Design notes on an antibody Fv against a Streptomyces DUF4129 domain-containing protein

Target sequence: MGEARATDVVGAACEALVAGLDSPALRILAACTRGEAEYDVPDLLPAALDELGLTFYPRDSEAGREAAVRALADQMLAGRLTPRELALRIHQRFGHQLPLAERLAELDDEYDILEYGDRTPAQIDAEVTAEARRLASGAGNDPIPRS

Starting Fv sequences: VH: DVQLQESGPSLVKPSQTLSLTCSVTGDISKIDSLSWIRKFPGNRLEYMGYVWDDIFSDYNPSLKSRISITRDTSKNQYYLDLNSVTTEDTATYYCANGRHDYWGQGTLVTVSA VL: DIVLTQSPATLSVTPGNSVSLSCRASQSLGKYLHWYQQKSHESPRLLIKYVNLLLSGIPSRFSGSGSGTDFTLSINSVETEDFGMYFCQQSYPSFVTFGGGTKLEIK

Here is the predicted structure of the unmutated complex.
């Protein structure tokens, strides 16, 4: 209970973004590291709770799911997730139903066949990191070219 | 390599909670998420759900009201709790890694009065 | 839910002959169809990922094919060690589901 409480709150913030809730404090909370979560959660949680039900994101909206993807990308860039964990969590949660996340889903497939192809973990990690940086800059609002 | 081993009771009474443990040894980096799958008499397989950590998981919609899958990172153990069991929950229960290329041996659980 | 229908339910074959096992999906799966073998008293074993990627350690007499909603596992020149259950599985278009299985048995 106690050793995972701060990360429980960070995970719940990510799920709240997926559920269509959003606020500035919620986005910061979802991006916290495990160590930062222990310091920052007591300060951020009251603000996040006050902001919850005031956003205009419809439940399960595309905008809410996109916000969650960007929050998870931020967590990976901050070292709170590995590139492999980011790709797989995104693929498992969103499948192929969210265009913004499609490149990460494709990269997860490459991790899954790693032993059978010519790519190294470092090569795939670099592509995941580049995509996470693109998402953090807001470029992911543009359609991703097919093929 | 990695090894997975299921443990728990082999007999559970109807209306009780079925509780199983999956213990992971060896190269734990091979475990992305941990899944529970069961095989009914008659050979039908059902995917029950997965967990990454205690707060990032997903469950089969048919089980959502009565299933919980959790993790204890200090012990490299994962847990399945299935509430309010009936004889229809009699099955062999397996744990498997997130990519499903490593499976435990399975444990038969019979639900009987 | 995506329903995976495997046929035939039971397939009797003399060792040395070749067989094909069918898996049909209720909707298109893209490449997200996988095949498992389960022998008596063993855990399921993943044979083929993504329709046709044969995993390391699986004999080359196994192959997969298909697209859309129709998929096939082929075993060229069946050996006695191949008898058992075969399951198809989908992921990512929906929550994971398995087919009902095909029992491969000696004729």
């Amino acid at each position: 209970m106690g050793e995972a409480r701060a990360t429980d709150v960070v995970g719940a913030a990510c799920e709240a973004l997926v559920a269509g809730l959003d606020s500035p404090a919620l986005r910061i909370l979802a991006a916290c590291t495990r160590g930062e979560a222990e310091y920052d959660v007591p300060d951020l949680l009251p603000a996040a709770l006050d902001e919850l039900g005031l956003t205009f994101y419809p439940r399960d909206s595309e905008a809410g799911r996109e916000a969650a993807v960007r929050a998870l990308a931020d967590q990976m860039l901050a070292g709170r997730l590995t590139p492999r964990e980011l790709a797989l969590r995104i693929h498992q949660r969103f499948g192929h139903q969210l265009p913004l996340a499609e490149r990460l889903a494709e990269l997860d497939d490459e991790y899954d066949i790693l032993e059978y192809g010519d790519r190294t973990p470092a090569q795939i990690d670099a592509e995941v990191t580049a995509e996470a940086r693109r998402l953090a800059s807001g470029a992911g609002n543009d359609p991703i070219p097919r093929s | 390599d990695v090894q997975l081993q299921e443990s728990g009771p082999s007999l559970v009474k109807p209306s009780q909670t079925l509780s199983l443990t999956c213990s992971v040894t060896g190269d734990i980096s091979k475990i992305d998420s941990l899944s529970w799958i069961r095989k009914f008499p008659g050979n039908r397989l059902e995917y029950m759900g997965y967990v990454w950590d205690d707060i990032f998981s997903d469950y089969n919609p048919s089980l959502k009201s009565r299933i919980s899958i959790t993790r204890d990172t200090s012990k490299n153990q994962y847990y399945l709790d299935l509430n309010s069991v009936t004889t229809e929950d009699t099955a062999t229960y397996y744990c498997a890694n997130g990519r499903h290329d490593y499976w435990g041996q399975g444990t038969l659980v019979t639900v009987s009065a | 839910d995506i329903v995976l229908t495997q046929s035939p339910a039971t397939l009797s074959v003399t060792p040395g002959n070749s067989v094909s096992l069918s898996c049909r999906a209720s909707q298109s799966l893209g490449k997200y169809l996988h095949w498992y073998q389960q022998k008596s008293h063993e855990s399921p074993r993943l044979l083929i990922k993504y329709v046709n990627l044969l995993l390391s350690g699986i004999p080359s007499r196994f192959s997969g094919s298909g697209s859309g909603t129709d998929f096939t596992l082929s075993i060229n020149s069946v050996e006695t060690e191949d008898f058992g259950m075969y399951f198809c599985q989908q992921s990512y278009p929906s929550f994971v589901t398995f087919g009902g299985g095909t029992k491969l048995e000696i004729k």

The site is a mostly helical surface running from Arg84 to Tyr116 of the target. In the starting model, the heavy chain faces Leu88, Arg89 and Gln92 and reaches Asp108 and Asp112. The light chain covers His91, loop residue His96, and an acidic stretch that includes Asp109 and Asp112 and ends at Tyr116.

All structures and effects here are computed from predicted interfaces, and none is measured. Binder residues are marked heavy or light, and unmarked residues belong to the target. Numbering is sequential along each chain rather than by an antibody scheme. The starting design is the first running best.

1. Here is the call for light Pro93Gly: predicted binding is up. The proline in CDR-L3 has no steady target contact, and the glycine only brushes Gly95 and Gln97. The larger differences are next door: light Tyr92 forms a main-chain hydrogen bond with the backbone of His96, and light Ser94 settles against Phe94. Light Tyr50 also comes to rest on Asp109, while light Tyr32 and light Tyr92 leave His91. Removing the proline ring plausibly frees CDR-L3 to fit the target's loop. This candidate becomes the running best.

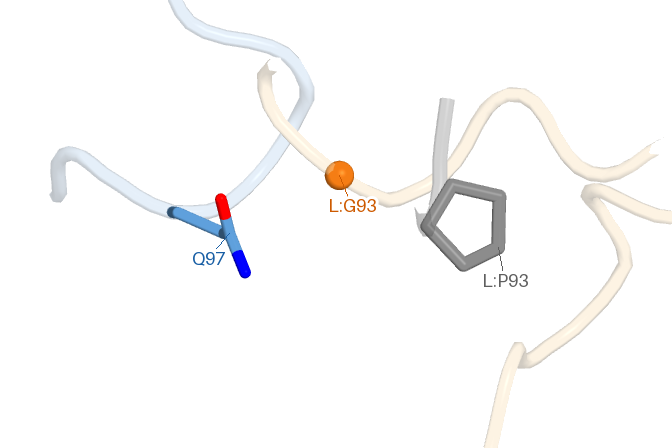
Light Pro93Gly near target Gln97, with the old side chain in gray, the new one in orange and target residues in blue. In every panel, a dashed line is a polar contact in that particular model; only those that persist from model to model count as bonds in the text.

2. Entry heavy Ser33Leu + light Tyr92Phe — predicted effect: unfavorable for binding. Heavy Ser33 in CDR-H1 hydrogen-bonds to Gln92, whereas leucine can only lean against it. Heavy Trp52 also loses its bond to Gln92, although heavy Tyr47 gains one. Light Phe92 keeps the tyrosine's contacts with His96 and Gln97. Disturbed bonding around the Gln92 amide is the likelier cost, but the pairing prevents assigning it to either change. Neither is kept.

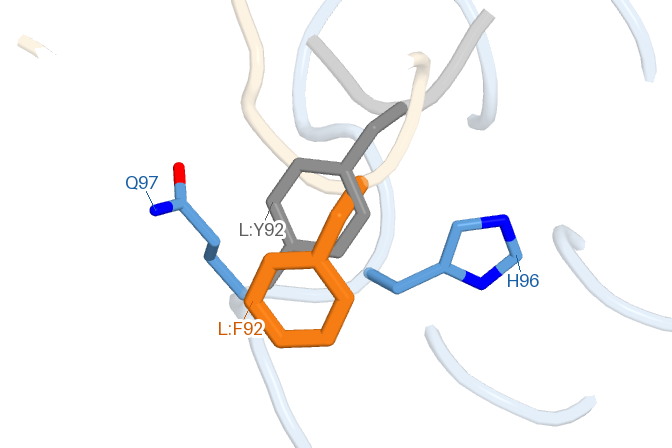
Light Tyr92Phe beside target His96 and Gln97.

3. The predicted affinity of the light Leu55Asp variant, set against the running best, comes out behind. The CDR-L2 leucine lies against Tyr116; aspartate gives up that contact and puts a negative charge near Glu115. Light Lys49 picks up contacts with Tyr116 and the Asp112 backbone, but light Lys31 and light Tyr32 lose their polar links to Asp109. The lost nonpolar contact and this wider rearrangement may both contribute. The leucine stays.

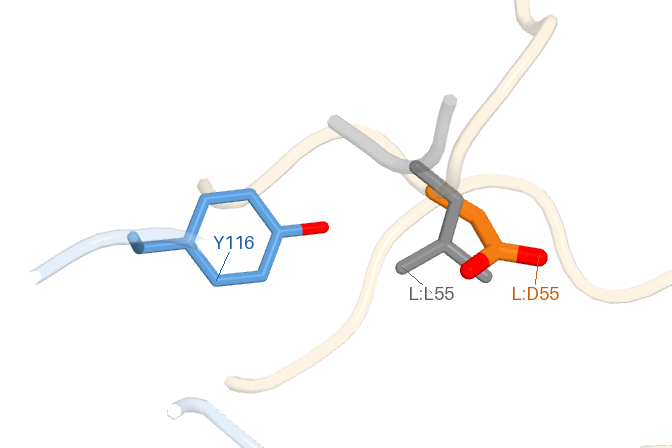
Light Leu55Asp with target Tyr116, the old binder laid onto the new pose.

4. Entry for heavy Tyr50Thr; relative to the running best, modelled binding deteriorates. The CDR-H2 tyrosine rests against Gln92, which the shorter threonine scarcely reaches. Heavy Ser33 and heavy Trp52 lose their hydrogen bonds to Gln92, and heavy Phe56 leaves Arg89. A new bond from the heavy Gly98 backbone to Gln92 apparently does not compensate. The aromatic ring may hold the glutamine where its partners can bond to it. The change is dropped.

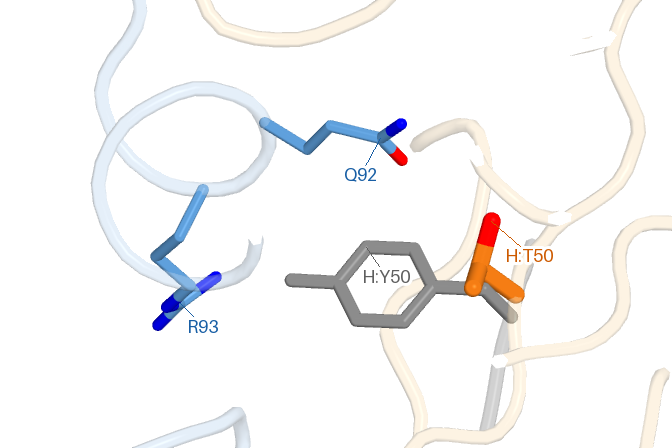
Heavy Tyr50Thr with target Gln92 and Arg93.

5. Here is the call for heavy Tyr50Ile + light Tyr92Phe: computed binding is down. Isoleucine, like threonine, only grazes Gln92, and the hydrogen bonds from heavy Ser33 and heavy Trp52 disappear again. The pose shifts, bringing heavy Asp53 near the like-charged Glu85 and heavy Asp54 into a salt bridge with Arg89. Light Phe92 again preserves the loop contacts. The resemblance to candidate 4 suggests that a shorter hydrophobic side chain cannot replace the heavy Tyr50 ring, though the light change is not tested alone. Both are set aside.

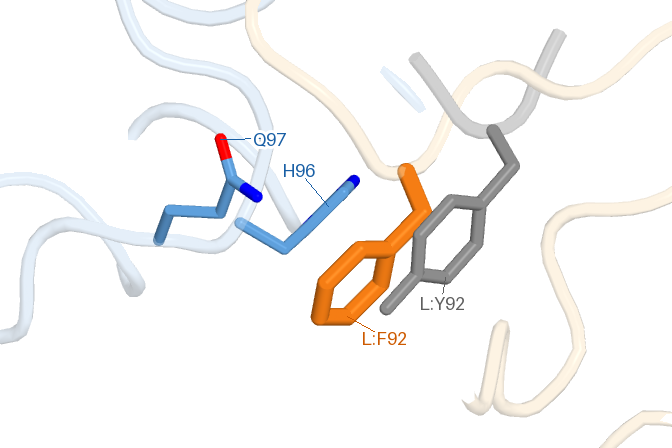
Light Tyr92Phe against target His96 and Gln97.

6. Entry heavy Gly98Asp + light Tyr32Ser — predicted effect: favorable for binding. In CDR-H3, a glycine that just brushes Gln92 becomes an aspartate resting against Leu88. In CDR-L1, a tyrosine that contacts His96 and hydrogen-bonds to Asp109 becomes a serine that hardly reaches either. Heavy Asp54 gains a salt bridge with Arg89 and light Lys49 bonds to the Asp112 backbone, while heavy Asp32 sits near the like-charged Glu85. Heavy Arg99 leaves Leu88, light Lys31 loses its salt bridge with Asp109, and light Leu55 draws back from Tyr116. Adding bulk in one loop and removing it from another may let the Fv seat better, but neither change can be credited alone. Both enter the running best.

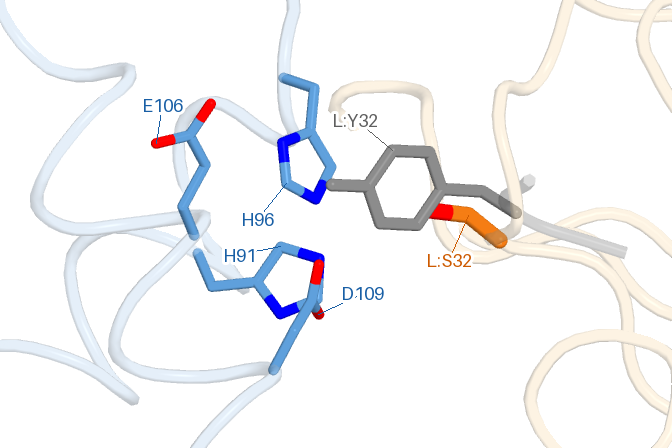
Light Tyr32Ser among target His91, His96, Glu106 and Asp109.

7. The expected affinity of the light Ser32Ala variant, set against the running best, comes out even. Serine is only marginally in touch with His96 and Asp109, and alanine has no steady contact. The hydroxyl therefore seems to contribute little. The running best keeps serine.

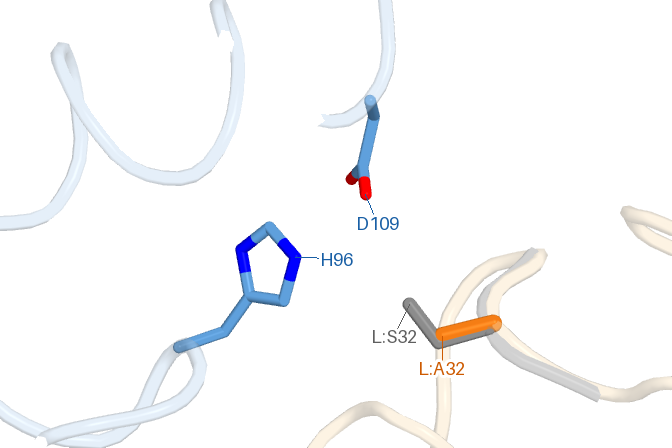
Light Ser32Ala near target His96 and Asp109.

8. Entry for light Leu54Tyr; relative to the running best, predicted binding persists essentially unchanged. This CDR-L2 position hydrogen-bonds to Tyr116 through its backbone, which either residue can supply. New contacts appear between heavy Phe56 and Leu72 and between light Gln27 and Gln97, without evident benefit. The change is not carried forward.

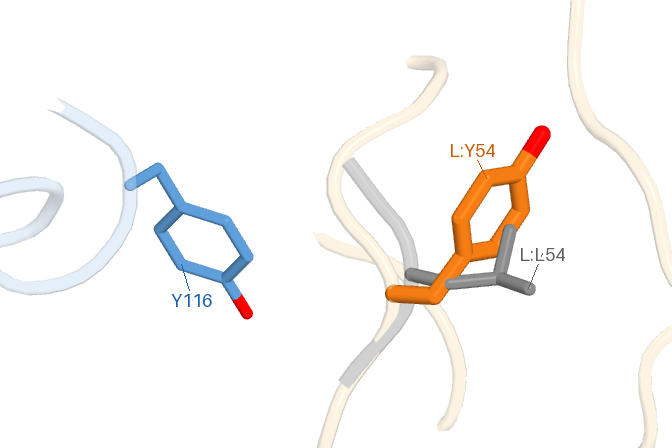
Light Leu54Tyr beside target Tyr116.

9. Here is the call for heavy Asp54Asn: modelled binding is flat. The CDR-H2 aspartate forms a salt bridge with Arg89, while the neutral asparagine has no steady target contact. Heavy Phe56 gains a contact with Leu72. The salt bridge appears dispensable, perhaps because water competes well for these charges. Aspartate is retained.

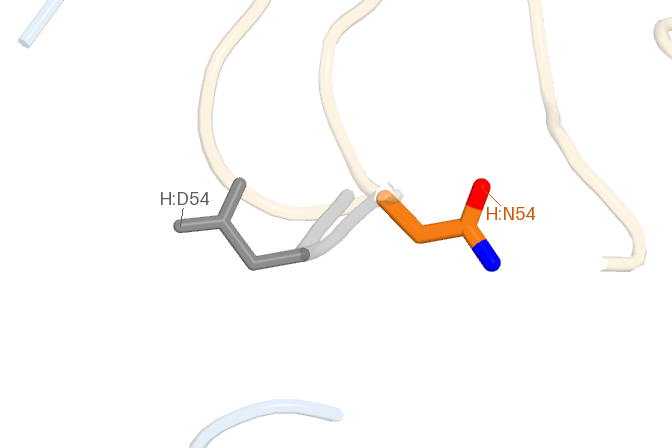
Heavy Asp54Asn, with the old binder laid onto the new pose and no target residue close enough to be drawn.

10. Entry light Tyr50Lys — predicted effect: neutral for binding. The CDR-L2 tyrosine hydrogen-bonds to Asp109 and Asp112 and lies against them and Ile113. Lysine forms salt bridges with the same aspartates and still touches Asp109 and Ile113. Each residue offers a polar tip on a nonpolar body, which may explain the even trade on this acidic patch. Tyrosine stays.

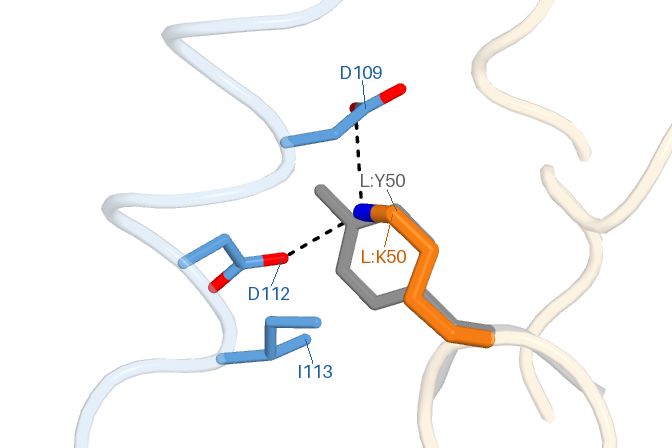
Light Tyr50Lys with target Asp109, Asp112 and Ile113.

11. The computed affinity of the heavy Asp32Gln variant, set against the running best, comes out even. The CDR-H1 aspartate touches Leu88 and pairs with Arg84, but also lies near Glu85. Glutamine keeps only the Leu88 contact. An attraction and a repulsion vanish together and may roughly cancel. The running best is unchanged.

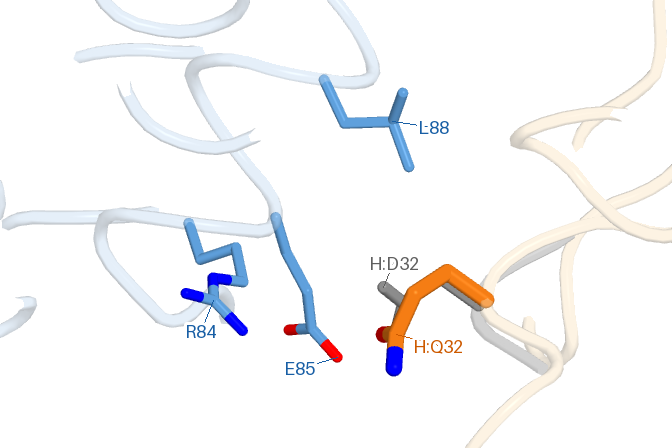
Heavy Asp32Gln with target Arg84, Glu85 and Leu88.

12. Entry for heavy Asp32Phe; relative to the running best, predicted binding holds about level. The ring spreads across Arg84, Glu85 and Leu88, replacing the aspartate's mixed charge interactions with surface contact. Covering charged residues with a nonpolar ring may cost about as much as it returns. The change is not adopted.

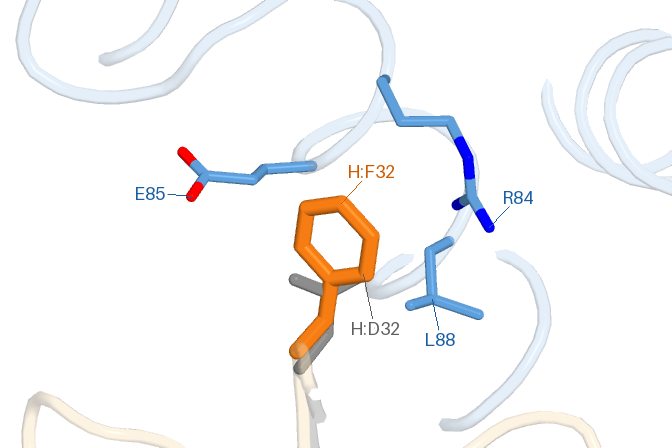
Heavy Asp32Phe beside target Arg84, Glu85 and Leu88.

13. Here is the call for heavy Phe56Pro + heavy Asp58Phe: expected binding is flat. In CDR-H2, heavy Phe56 rests on Arg89, whereas the proline touches Ala4 instead. Heavy Asp58 only skims Arg93, and the new phenylalanine lies against it. One ring-to-arginine contact is exchanged for another, so the effects could offset, though they cannot be separated here. Neither change is kept.

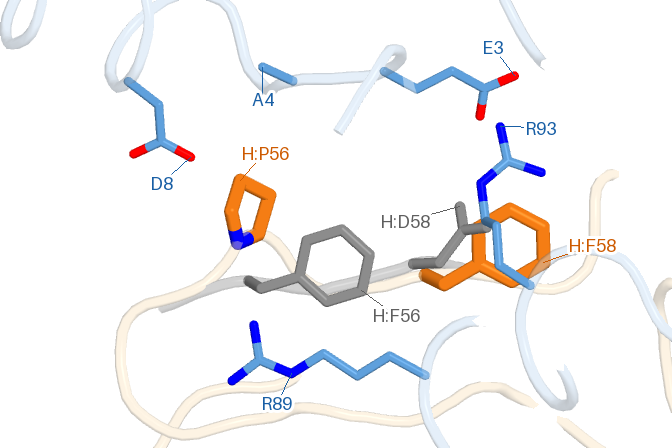
Heavy Phe56Pro + heavy Asp58Phe with target Glu3, Ala4, Asp8, Arg89 and Arg93.

14. Entry light Leu55Val — predicted effect: neutral for binding. Since candidate 6, this leucine has only grazed Tyr116, and valine does the same. Shortening the side chain seems to remove little of value. Leucine remains.

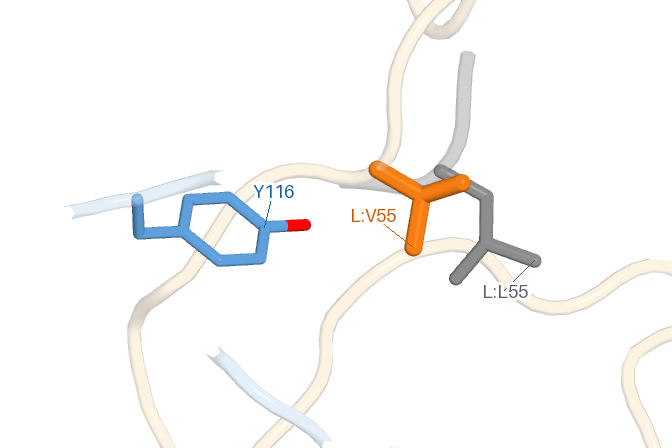
Light Leu55Val near target Tyr116.

15. The predicted affinity of the heavy Asp32Tyr variant, set against the running best, comes out even. Tyrosine gives up the Arg84 salt bridge and covers Arg84, Glu85 and Leu88, as phenylalanine does. Acidic, amide and aromatic residues all fare alike here and all touch Leu88, suggesting a tolerant position. Aspartate stays.

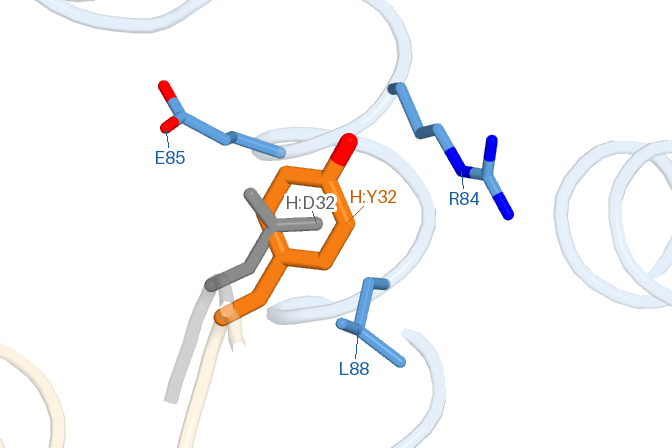
Heavy Asp32Tyr with target Arg84, Glu85 and Leu88.

16. Entry for light Ser91Asp; relative to the running best, modelled binding is much the same. This CDR-L3 position keeps its backbone hydrogen bond to His91, and aspartate adds contact with that histidine. Light Lys49 loses its links to Glu115, Tyr116 and the Asp112 backbone while settling against Asp112, and light Leu55 and light Ser56 engage Tyr116. The contacts appear redistributed with no net gain, and the change is dropped.

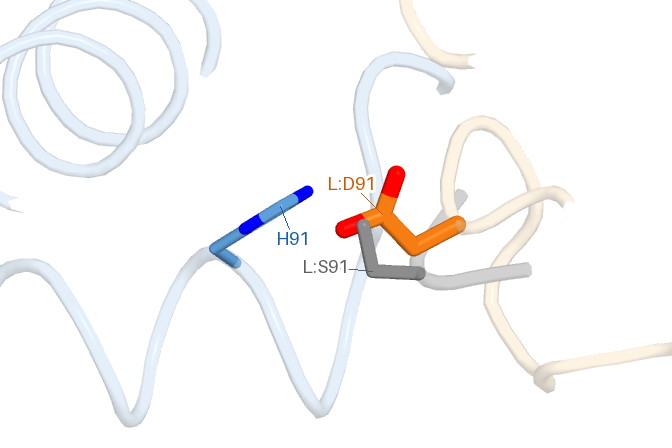
Light Ser91Asp beside target His91.

17. Here is the call for light Leu55Glu: predicted binding is flat. Glutamate replaces a faint Tyr116 contact with a negative charge near Glu115. A similar charge accompanies the decline in candidate 3, so repulsion alone is an unlikely explanation for that result. The leucine now has less contact to lose, and the longer glutamate may also place its charge more freely. The change is not kept.

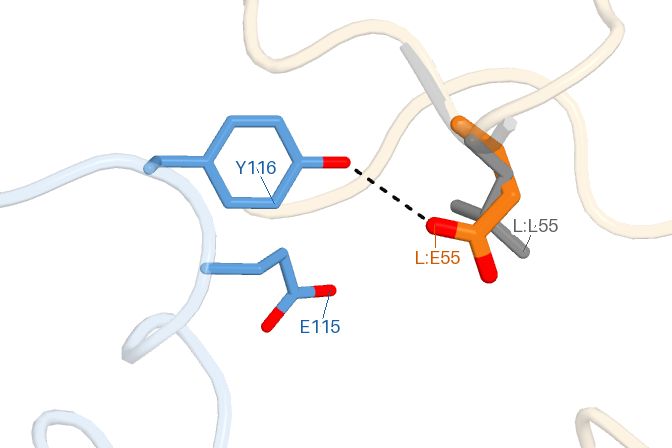
Light Leu55Glu with target Glu115 and Tyr116.

The overall best is candidate 6, which carries light Pro93Gly + heavy Gly98Asp + light Tyr32Ser. It is predicted to bind far better than the starting design, and its interface is modelled with confidence.

Final Fv sequences: VH: DVQLQESGPSLVKPSQTLSLTCSVTGDISKIDSLSWIRKFPGNRLEYMGYVWDDIFSDYNPSLKSRISITRDTSKNQYYLDLNSVTTEDTATYYCANDRHDYWGQGTLVTVSA VL: DIVLTQSPATLSVTPGNSVSLSCRASQSLGKSLHWYQQKSHESPRLLIKYVNLLLSGIPSRFSGSGSGTDFTLSINSVETEDFGMYFCQQSYGSFVTFGGGTKLEIK

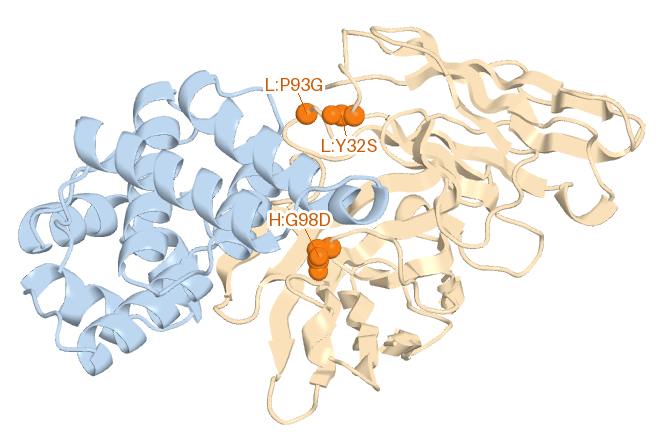
The whole final complex, with the target in pale blue, the binder in pale orange and side chains that differ from the start as orange spheres.

The predictions favor a binder that surrounds Gln92 with an aromatic ring at heavy position 50 and hydrogen bonds from heavy Ser33 and heavy Trp52, the latter also covering Glu85, Leu88 and Arg89. Every candidate that loses the tryptophan's bond has weaker predicted binding. Along the Phe94 to Gln97 stretch, they favor glycine over proline at light position 93, with light Tyr92 pairing backbone to backbone with His96. They also favor aspartate at heavy position 98, against Leu88, combined with a small residue at light position 32.

The acidic helix is met by positive charges and hydrogen-bond donors: heavy Arg99 at Asp108 and Asp112, light Lys49 at Asp112 and Glu115, and tyrosine or lysine at light position 50. Light Leu53 supplies nonpolar cover for Ile113 and Tyr116. Of these positions, only light 50 is varied, so the others' roles rest on modelled contacts alone.

Heavy positions 32 and 54 and light positions 54 and 91 tolerate the changes tried, with no predicted gain. The predictions argue against shrinking heavy Tyr50, disturbing the hydrogen bonds to Gln92, or putting aspartate at light position 55 while its leucine lies against Tyr116.